# Mutational analysis of a minibinder designed against ApaG

## The target and its site

The target was ApaG, a bacterial protein, here from Alteromonadaceae; the sequence used may be one domain of it.

Target sequence (ApaG): MDNVDVEVKIDIQVETGYLEQHSVEEEQQYAFYYSIRIENLSDMPLQILRRYWLITDGDGDTKEVEGEGVIGKQPRLGPNQHFEYTSSAVIPTEVGVMQGSYTLSDDQGQLYQAEIPAFRLAKPSALH

The site is mostly β-strand surface with loops at its edges. Target residues Y33, Y34, W53, I55, V65, A89 and V90 give it a largely nonpolar floor, and S87 and S88 add small polar groups. The loop residues I71 and G72 form one border. On another side lie L19, Q21 and H22, with the charged residues E27 and K63 also within reach.

The starting binder was a 63-residue minibinder.

Starting binder sequence: MSKETEKLIEIQLDLHFKDYDEETVERVRKEAKEAVENGEEYYTARVKGKGGEEKDINIPFVV

The two are predicted to dock like this:
Amino acid sequence: MDNVDVEVKIDIQVETGYLEQHSVEEEQQYAFYYSIRIENLSDMPLQILRRYWLITDGDGDTKEVEGEGVIGKQPRLGPNQHFEYTSSAVIPTEVGVMQGSYTLSDDQGQLYQAEIPAFRLAKPSALH
Amino acid sequence: MSKETEKLIEIQLDLHFKDYDEETVERVRKEAKEAVENGEEYYTARVKGKGGEEKDINIPFVV
Repeated sequence: MDNVDVEVKIDIQVETGYLEQHSVEEEQQYAFYYSIRIENLSDMPLQILRRYWLITDGDGDTKEVEGEGVIGKQPRLGPNQHFEYTSSAVIPTEVGVMQGSYTLSDDQGQLYQAEIPAFRLAKPSALH
Repeated sequence: MSKETEKLIEIQLDLHFKDYDEETVERVRKEAKEAVENGEEYYTARVKGKGGEEKDINIPFVV
């Protein structure tokens, strides 16, 4: 019995950047970092258990990633606590989009989904 | 090991280990590559912080 968008409030903020020194444009390898801040605005503790990503490149090709935790951790966030982490992705085009979700658990084992709003990966010269 | 995985490791080294000496960076790189070969999705590197405290830095091999 999942009661996601009614009982749980999670704030997710994302910052990204292009990593020119890790990109090999001649081989269609465009590297980006993404930094995520996840804050629990709910009245109860929640633990981040799993992540899901949908990554769409500039040609419209997609890649899905699913796994336990974030950067090898399953943080437990009490009310008004946050967790921040930085990770990276490599895509074959100068621009792309990432979106996804986290699966969280309360102390009774009830599961909730927190959506990660879509954000752009873009080489600076590809944005104007 | 795939080219993508190797690149993800190198990005993590640049993001989190730029202030460490070359010996430490090479140790962490070697250990991360061994973890990939053992089927792991991340490696936890134990290093010394600037204040001398021990800390863990996770190196994910996947998005």

Its first helix supplied most of the modelled contacts. Binder K3 and E4 formed salt bridges with target E27 and K63, K7 and D14 hydrogen-bonded around H22, and L8 and I11 covered S88, with I11 also reaching L19 and H22. From the two strands, Y42 lay against G72, while N58 and P60 met I71. The C-terminal V63 sat among Y34, W53, I55 and A89. Structures and binding outcomes alike were computed by a prediction model, so they are reasoned estimates and not measurements. Each variant below was compared with the incumbent, the best design up to that point.

## V62N

The mutation V62N replaced a nonpolar residue in the binder's C-terminal loop, where V62 had only grazed target R51 and S87. The variant was about as good a predicted binder as the incumbent, which was kept. N62 now rested against V65 instead. One marginal contact had been exchanged for another, which probably explains the small effect.

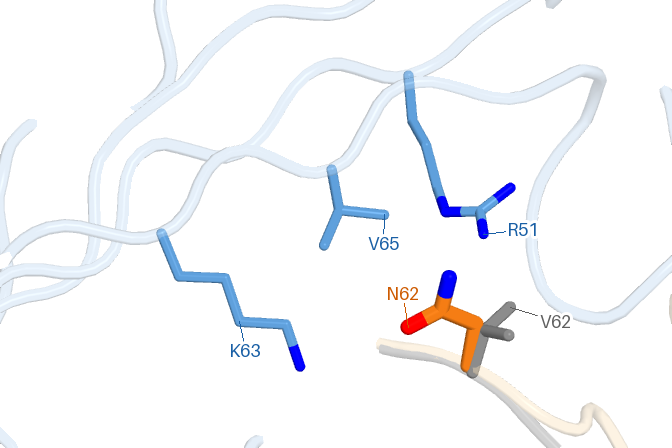
Close-up of V62N, with the old side chain in gray, the new one in orange and target residues R51, K63 and V65 in blue. Here and below, any dashes link polar atoms that lie close in one sampled model; a bond that most other predictions lack is treated as absent in the text.

## Y42K

Y42, in the binder's first strand, lay against target G72. The mutation Y42K put a long, charged chain in place of the aromatic ring. This variant was a poorer predicted binder, and the incumbent stayed. The model could not place K42 with confidence. A likely reason is that lysine lacks the broad, flat surface that tyrosine offers to a bare glycine.

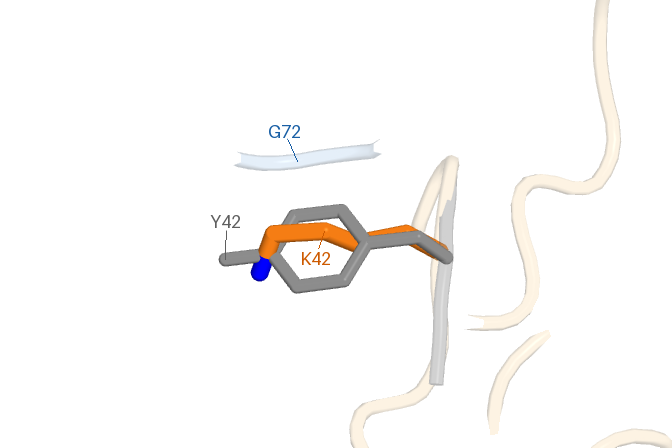
Close-up of Y42K beside target residue G72.

## E10L

The mutation E10L exchanged an acidic residue on the first helix for a nonpolar one. E10 had made only slight contact with target H22. As a predicted binder the variant was level with the incumbent, which did not change. L10 touched H22 just as lightly, so this position probably lies too far out for its chemistry to matter much.

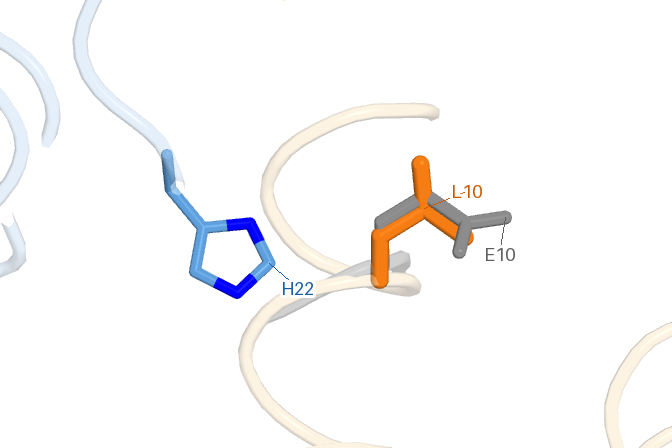
Close-up of E10L near target residue H22.

## K3I

Near the start of the helix, K3 formed a salt bridge with target E27. The mutation K3I removed the charge while keeping a fairly large side chain. Predicted binding was about the same, and the incumbent was retained. I3 lost the salt bridge and made only a light contact with Q29. The ion pair therefore seems to contribute little, perhaps because it sits at the rim.

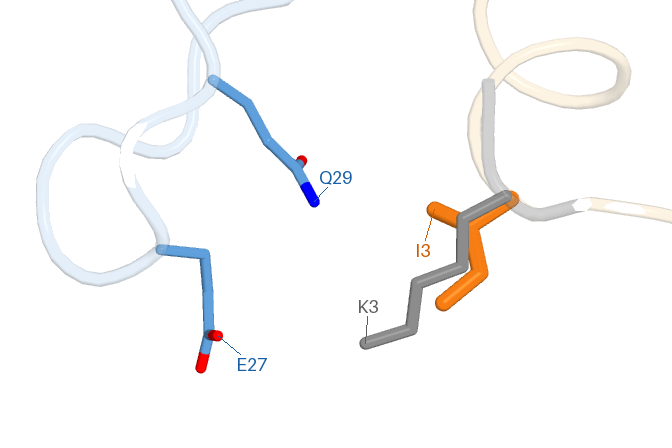
Close-up of K3I, with target residues E27 and Q29.

## P60Q

P60, in the binder's second strand, pressed against target I71. The mutation P60Q introduced a longer, polar side chain at the same point. The variant was a better predicted binder and became the new incumbent. Q60 kept the contact with I71 and added a side-chain hydrogen bond to that residue's backbone. Proline's side chain cannot form such a bond, which is the probable source of the gain.

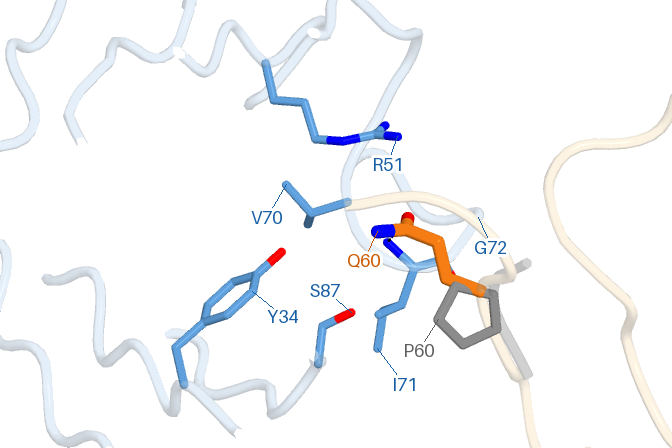
Close-up of P60Q, with target residues Y34, R51, V70, I71, G72 and S87.

## I11L

I11, at the middle of the helix's contact face, touched target L19, H22 and S88. The mutation I11L kept the size and greasiness of the side chain but changed its branching. It made a poorer predicted binder, so the P60Q design remained the incumbent. L11 held on to H22 and S88 and reached A31, but lost L19. Nearby, K7 lost its contact with H22, while Q12 gained a hydrogen bond to S88. The altered shape probably fitted this pocket less well.

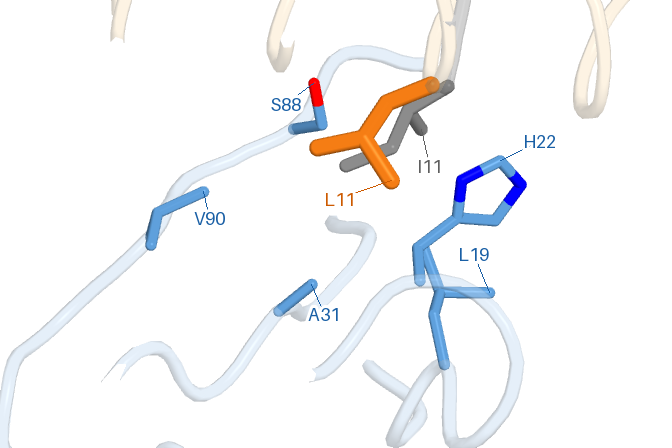
Close-up of I11L, with target residues L19, H22, A31, S88 and V90.

## L8D

The mutation L8D placed an acid where L8 had covered target S88 and A89. Despite so drastic a change, the variant was neither a better nor a poorer predicted binder, and the incumbent was unchanged. D8 only skimmed V90, K7 lost its contact with H22, and I11 lost S88. Against that, Q12 gained a hydrogen bond to S88 and H16 a contact with T86. These gains may have offset the losses, though the contacts alone do not settle it.

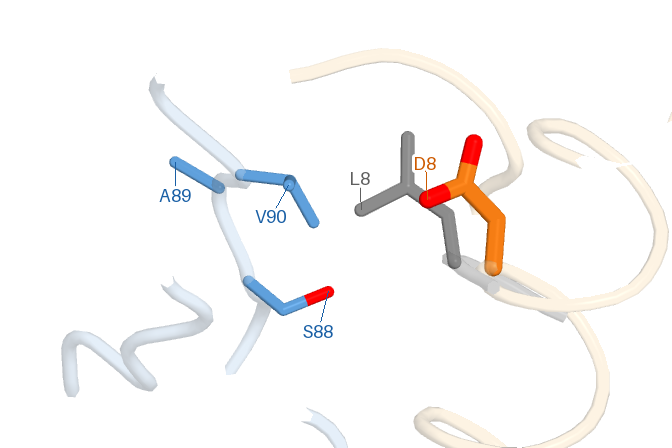
Close-up of L8D, with target residues S88, A89 and V90.

## D14Y

Further along the helix, D14 hydrogen-bonded to target Q21 and H22 and also lay against H22. The mutation D14Y substituted a large aromatic residue that still carries a polar group. The result was an equivalent predicted binder, and the incumbent held. Y14 kept the hydrogen bond to Q21, lost the one to H22, and touched both residues. Its wider surface probably made up for the missing bond.

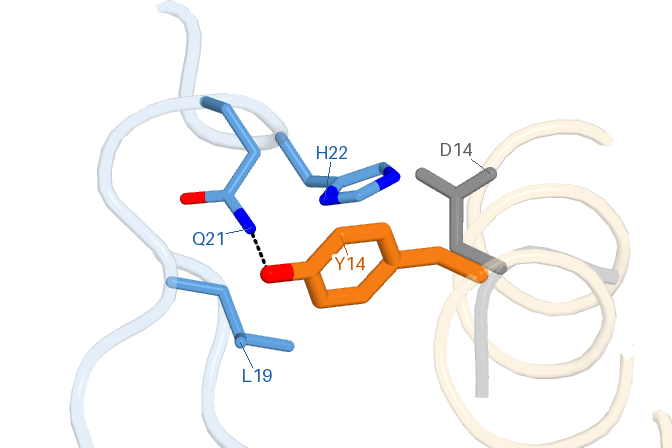
Close-up of D14Y, with target residues L19, Q21 and H22.

## V63P

V63, the binder's last residue, touched target Y34, W53, I55 and A89, and its backbone hydrogen-bonded to R51. The mutation V63P kept the position nonpolar but changed the side chain to a compact ring. This gave a better predicted binder, which replaced the incumbent. P63 kept the backbone hydrogen bond and the contacts with I55 and A89, gained V65, and gave up Y34 and W53. Proline evidently suits this nonpolar patch in the model, but the contacts do not show why it should surpass valine.

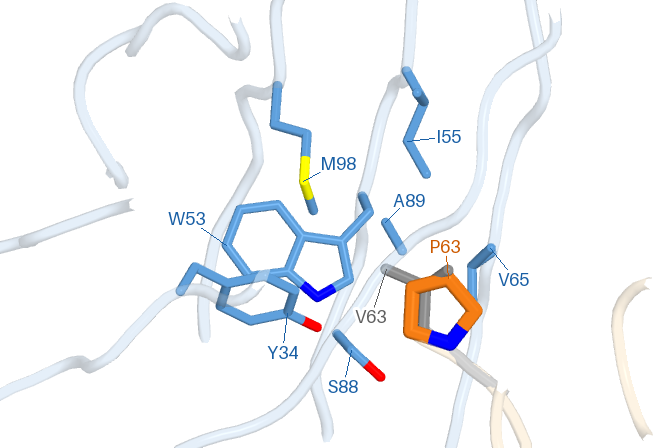
Close-up of V63P, with target residues Y34, W53, I55, V65, S88, A89 and M98.

## K7E

K7, on the helix, hydrogen-bonded through its side chain to the backbone of target H22 and lay against H22 and V90. The mutation K7E reversed its charge and shortened it. The variant was a poorer predicted binder, leaving the P60Q+V63P design as the incumbent. E7 still bonded to H22 and touched it, but no longer reached V90, a contact that E4 picked up. The shorter, oppositely charged side chain was probably a weaker match for this spot.

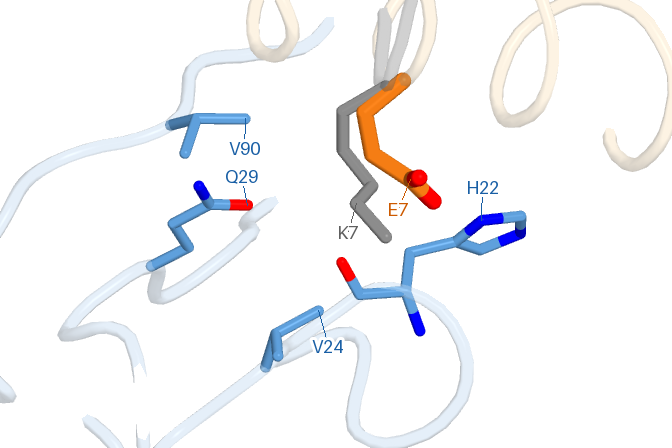
Close-up of K7E, with target residues H22, V24, Q29 and V90.

## E40K

E40 lay in a binder loop and had no lasting contact with the target. The mutation E40K reversed its charge. The variant was a better predicted binder and was carried forward as the incumbent. K40 made no lasting contact either, so the interface does not explain the improvement. One possibility is that a positive charge eases repulsion with the neighbouring binder residue E41.

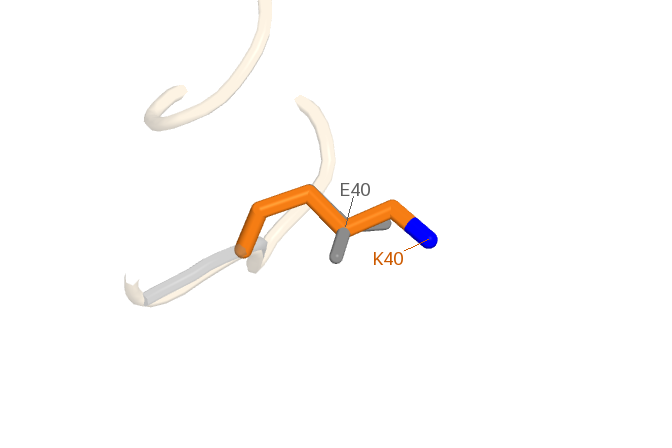
Close-up of E40K, where no target residue is close enough to be drawn.

## P63M

The mutation P63M returned to the C-terminal position, now occupied by proline, which touched target I55, V65 and A89 and bonded to R51 through its backbone. Methionine is also nonpolar, but longer and more flexible. The variant was a poorer predicted binder, and P63 stayed in the incumbent. M63 preserved the backbone bond and the contacts with I55 and A89, but traded V65 for K63. L8 also lost its contacts with A89 and V90. The longer side chain probably disturbed the space it shares with L8.

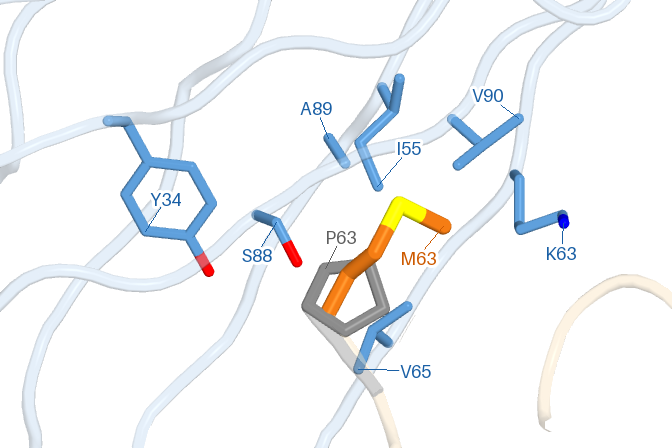
Close-up of P63M, with target residues Y34, I55, K63, V65, S88, A89 and V90.

## Q12M

Q12, on the helix, made only glancing contact with target I71, T86, S87 and S88. The mutation Q12M replaced its polar end with a nonpolar chain of similar length. The variant was a far better predicted binder and became the incumbent. M12 settled firmly against I71 and S87, and H16 gained a contact with T86. A nonpolar side chain is probably the better partner for I71, whereas the glutamine had found no steady polar one.

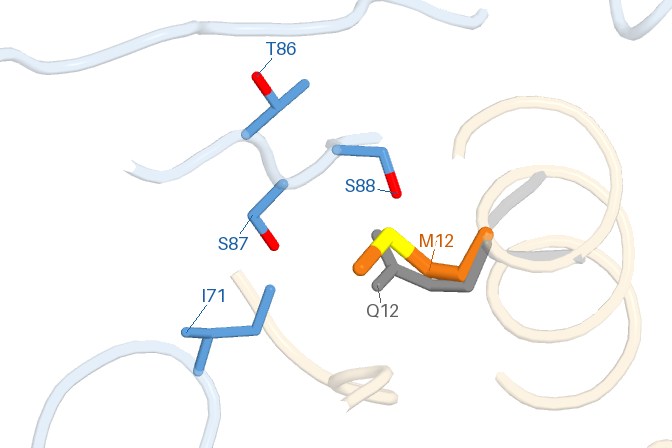
Close-up of Q12M, with target residues I71, T86, S87 and S88.

## I11V

The mutation I11V trimmed the central helix residue slightly while keeping its branched shape. I11 again touched target L19, H22 and S88. The variant was on a par with the incumbent as a predicted binder, so the latter was kept. V11 maintained all three contacts. Its similar shape probably accounts for the tolerance, in contrast to leucine at the same position.

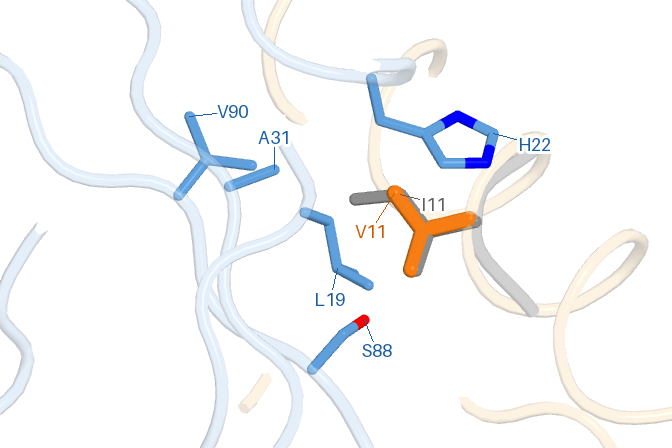
Close-up of I11V, with target residues L19, H22, A31, S88 and V90.

## D14T

The mutation D14T replaced the acid at position 14, with its hydrogen bonds to target Q21 and H22, by a small, uncharged residue that is still polar. Predicted binding again hardly moved, and the incumbent remained. T14 kept the hydrogen bond and contact with H22 but lost the bond to Q21, and H16 lost its contact with T86. Keeping one polar link here is probably enough, as it was with tyrosine.

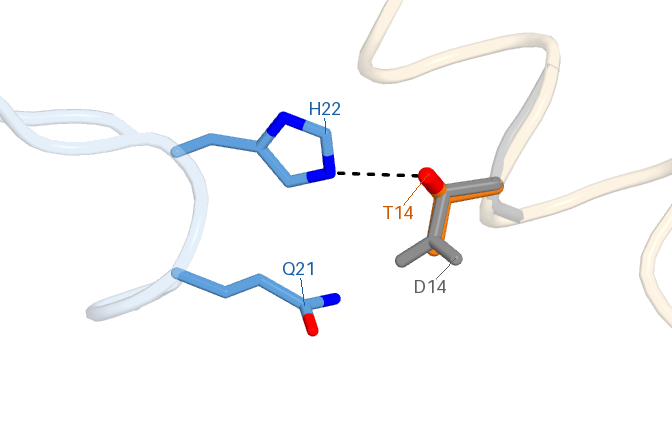
Close-up of D14T, with target residues Q21 and H22.

## K3D

The mutation K3D set an acid where K3 had paired with target E27. Even so, the variant was a comparable predicted binder, and the incumbent was not replaced. D3 lost the salt bridge and only brushed Q29. Since isoleucine gave the same result, charge at this position probably matters little.

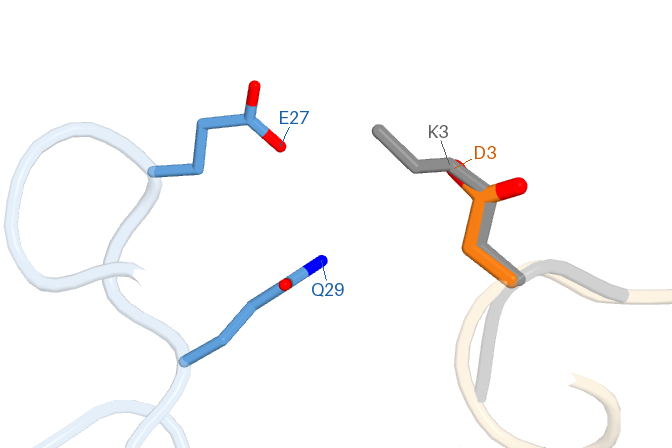
Close-up of K3D, with target residues E27 and Q29.

## N58G

N58, in the second strand, hydrogen-bonded through its side chain to the backbone of target I71 and lay against the same residue. The mutation N58G removed the side chain altogether. The variant was a poorer predicted binder, and the incumbent stood. G58 made only a faint contact with I71, and a new contact between V62 and V65 did not compensate. Loss of the hydrogen bond is the likely cause.

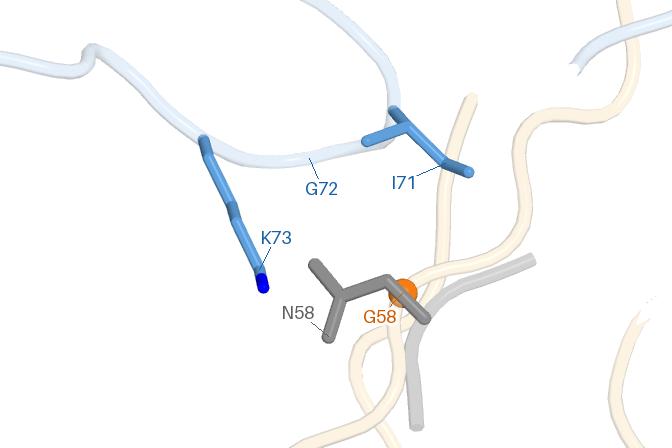
Close-up of N58G, with target residues I71, G72 and K73.

## The final design

The best design carried P60Q+V63P+E40K+Q12M and was a far better predicted binder than the starting design. Its modelled interface was confident. Q60 bonded to S87 as well as to the backbone of I71, and H16 bonded to the backbone of T86.

Final binder sequence: MSKETEKLIEIMLDLHFKDYDEETVERVRKEAKEAVENGKEYYTARVKGKGGEEKDINIQFVP

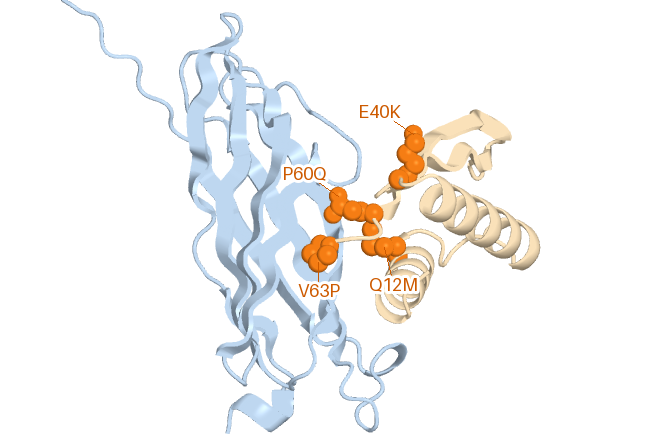
The whole final complex, with the target in pale blue, the binder in pale orange and the side chains that differ from the start as orange spheres.

## What this target wants from a binder

The predictions favor a binder that grips target I71 from several sides. Position 12 wants a long, nonpolar side chain, the largest single gain seen. Positions 58 and 60 want polar side chains that can bond to the backbone of I71: glutamine outdid proline at 60, and glycine at 58 was a step back. At position 42, beside G72, tyrosine is favored over lysine.

At the nonpolar patch around I55 and A89, the C-terminal residue should be compact. Proline was favored over both valine and methionine, although the contacts do not fully explain its lead over valine. On the helix, position 11 wants a side chain branched like isoleucine or valine, and leucine is best avoided. Position 7 favors lysine over glutamate.

Other positions are forgiving. At 14, aspartate, tyrosine and threonine were about equal, each keeping a polar link to Q21 or H22. Position 3 accepted the loss of its salt bridge, and single changes at 10 and 62 had little effect. L8D was also tolerated, but alongside shifts in neighbouring contacts, so it is weak evidence that any residue will do there. Lysine at position 40 was favored without touching the target, a reminder that a helpful change need not lie in the interface and that its cause may stay uncertain.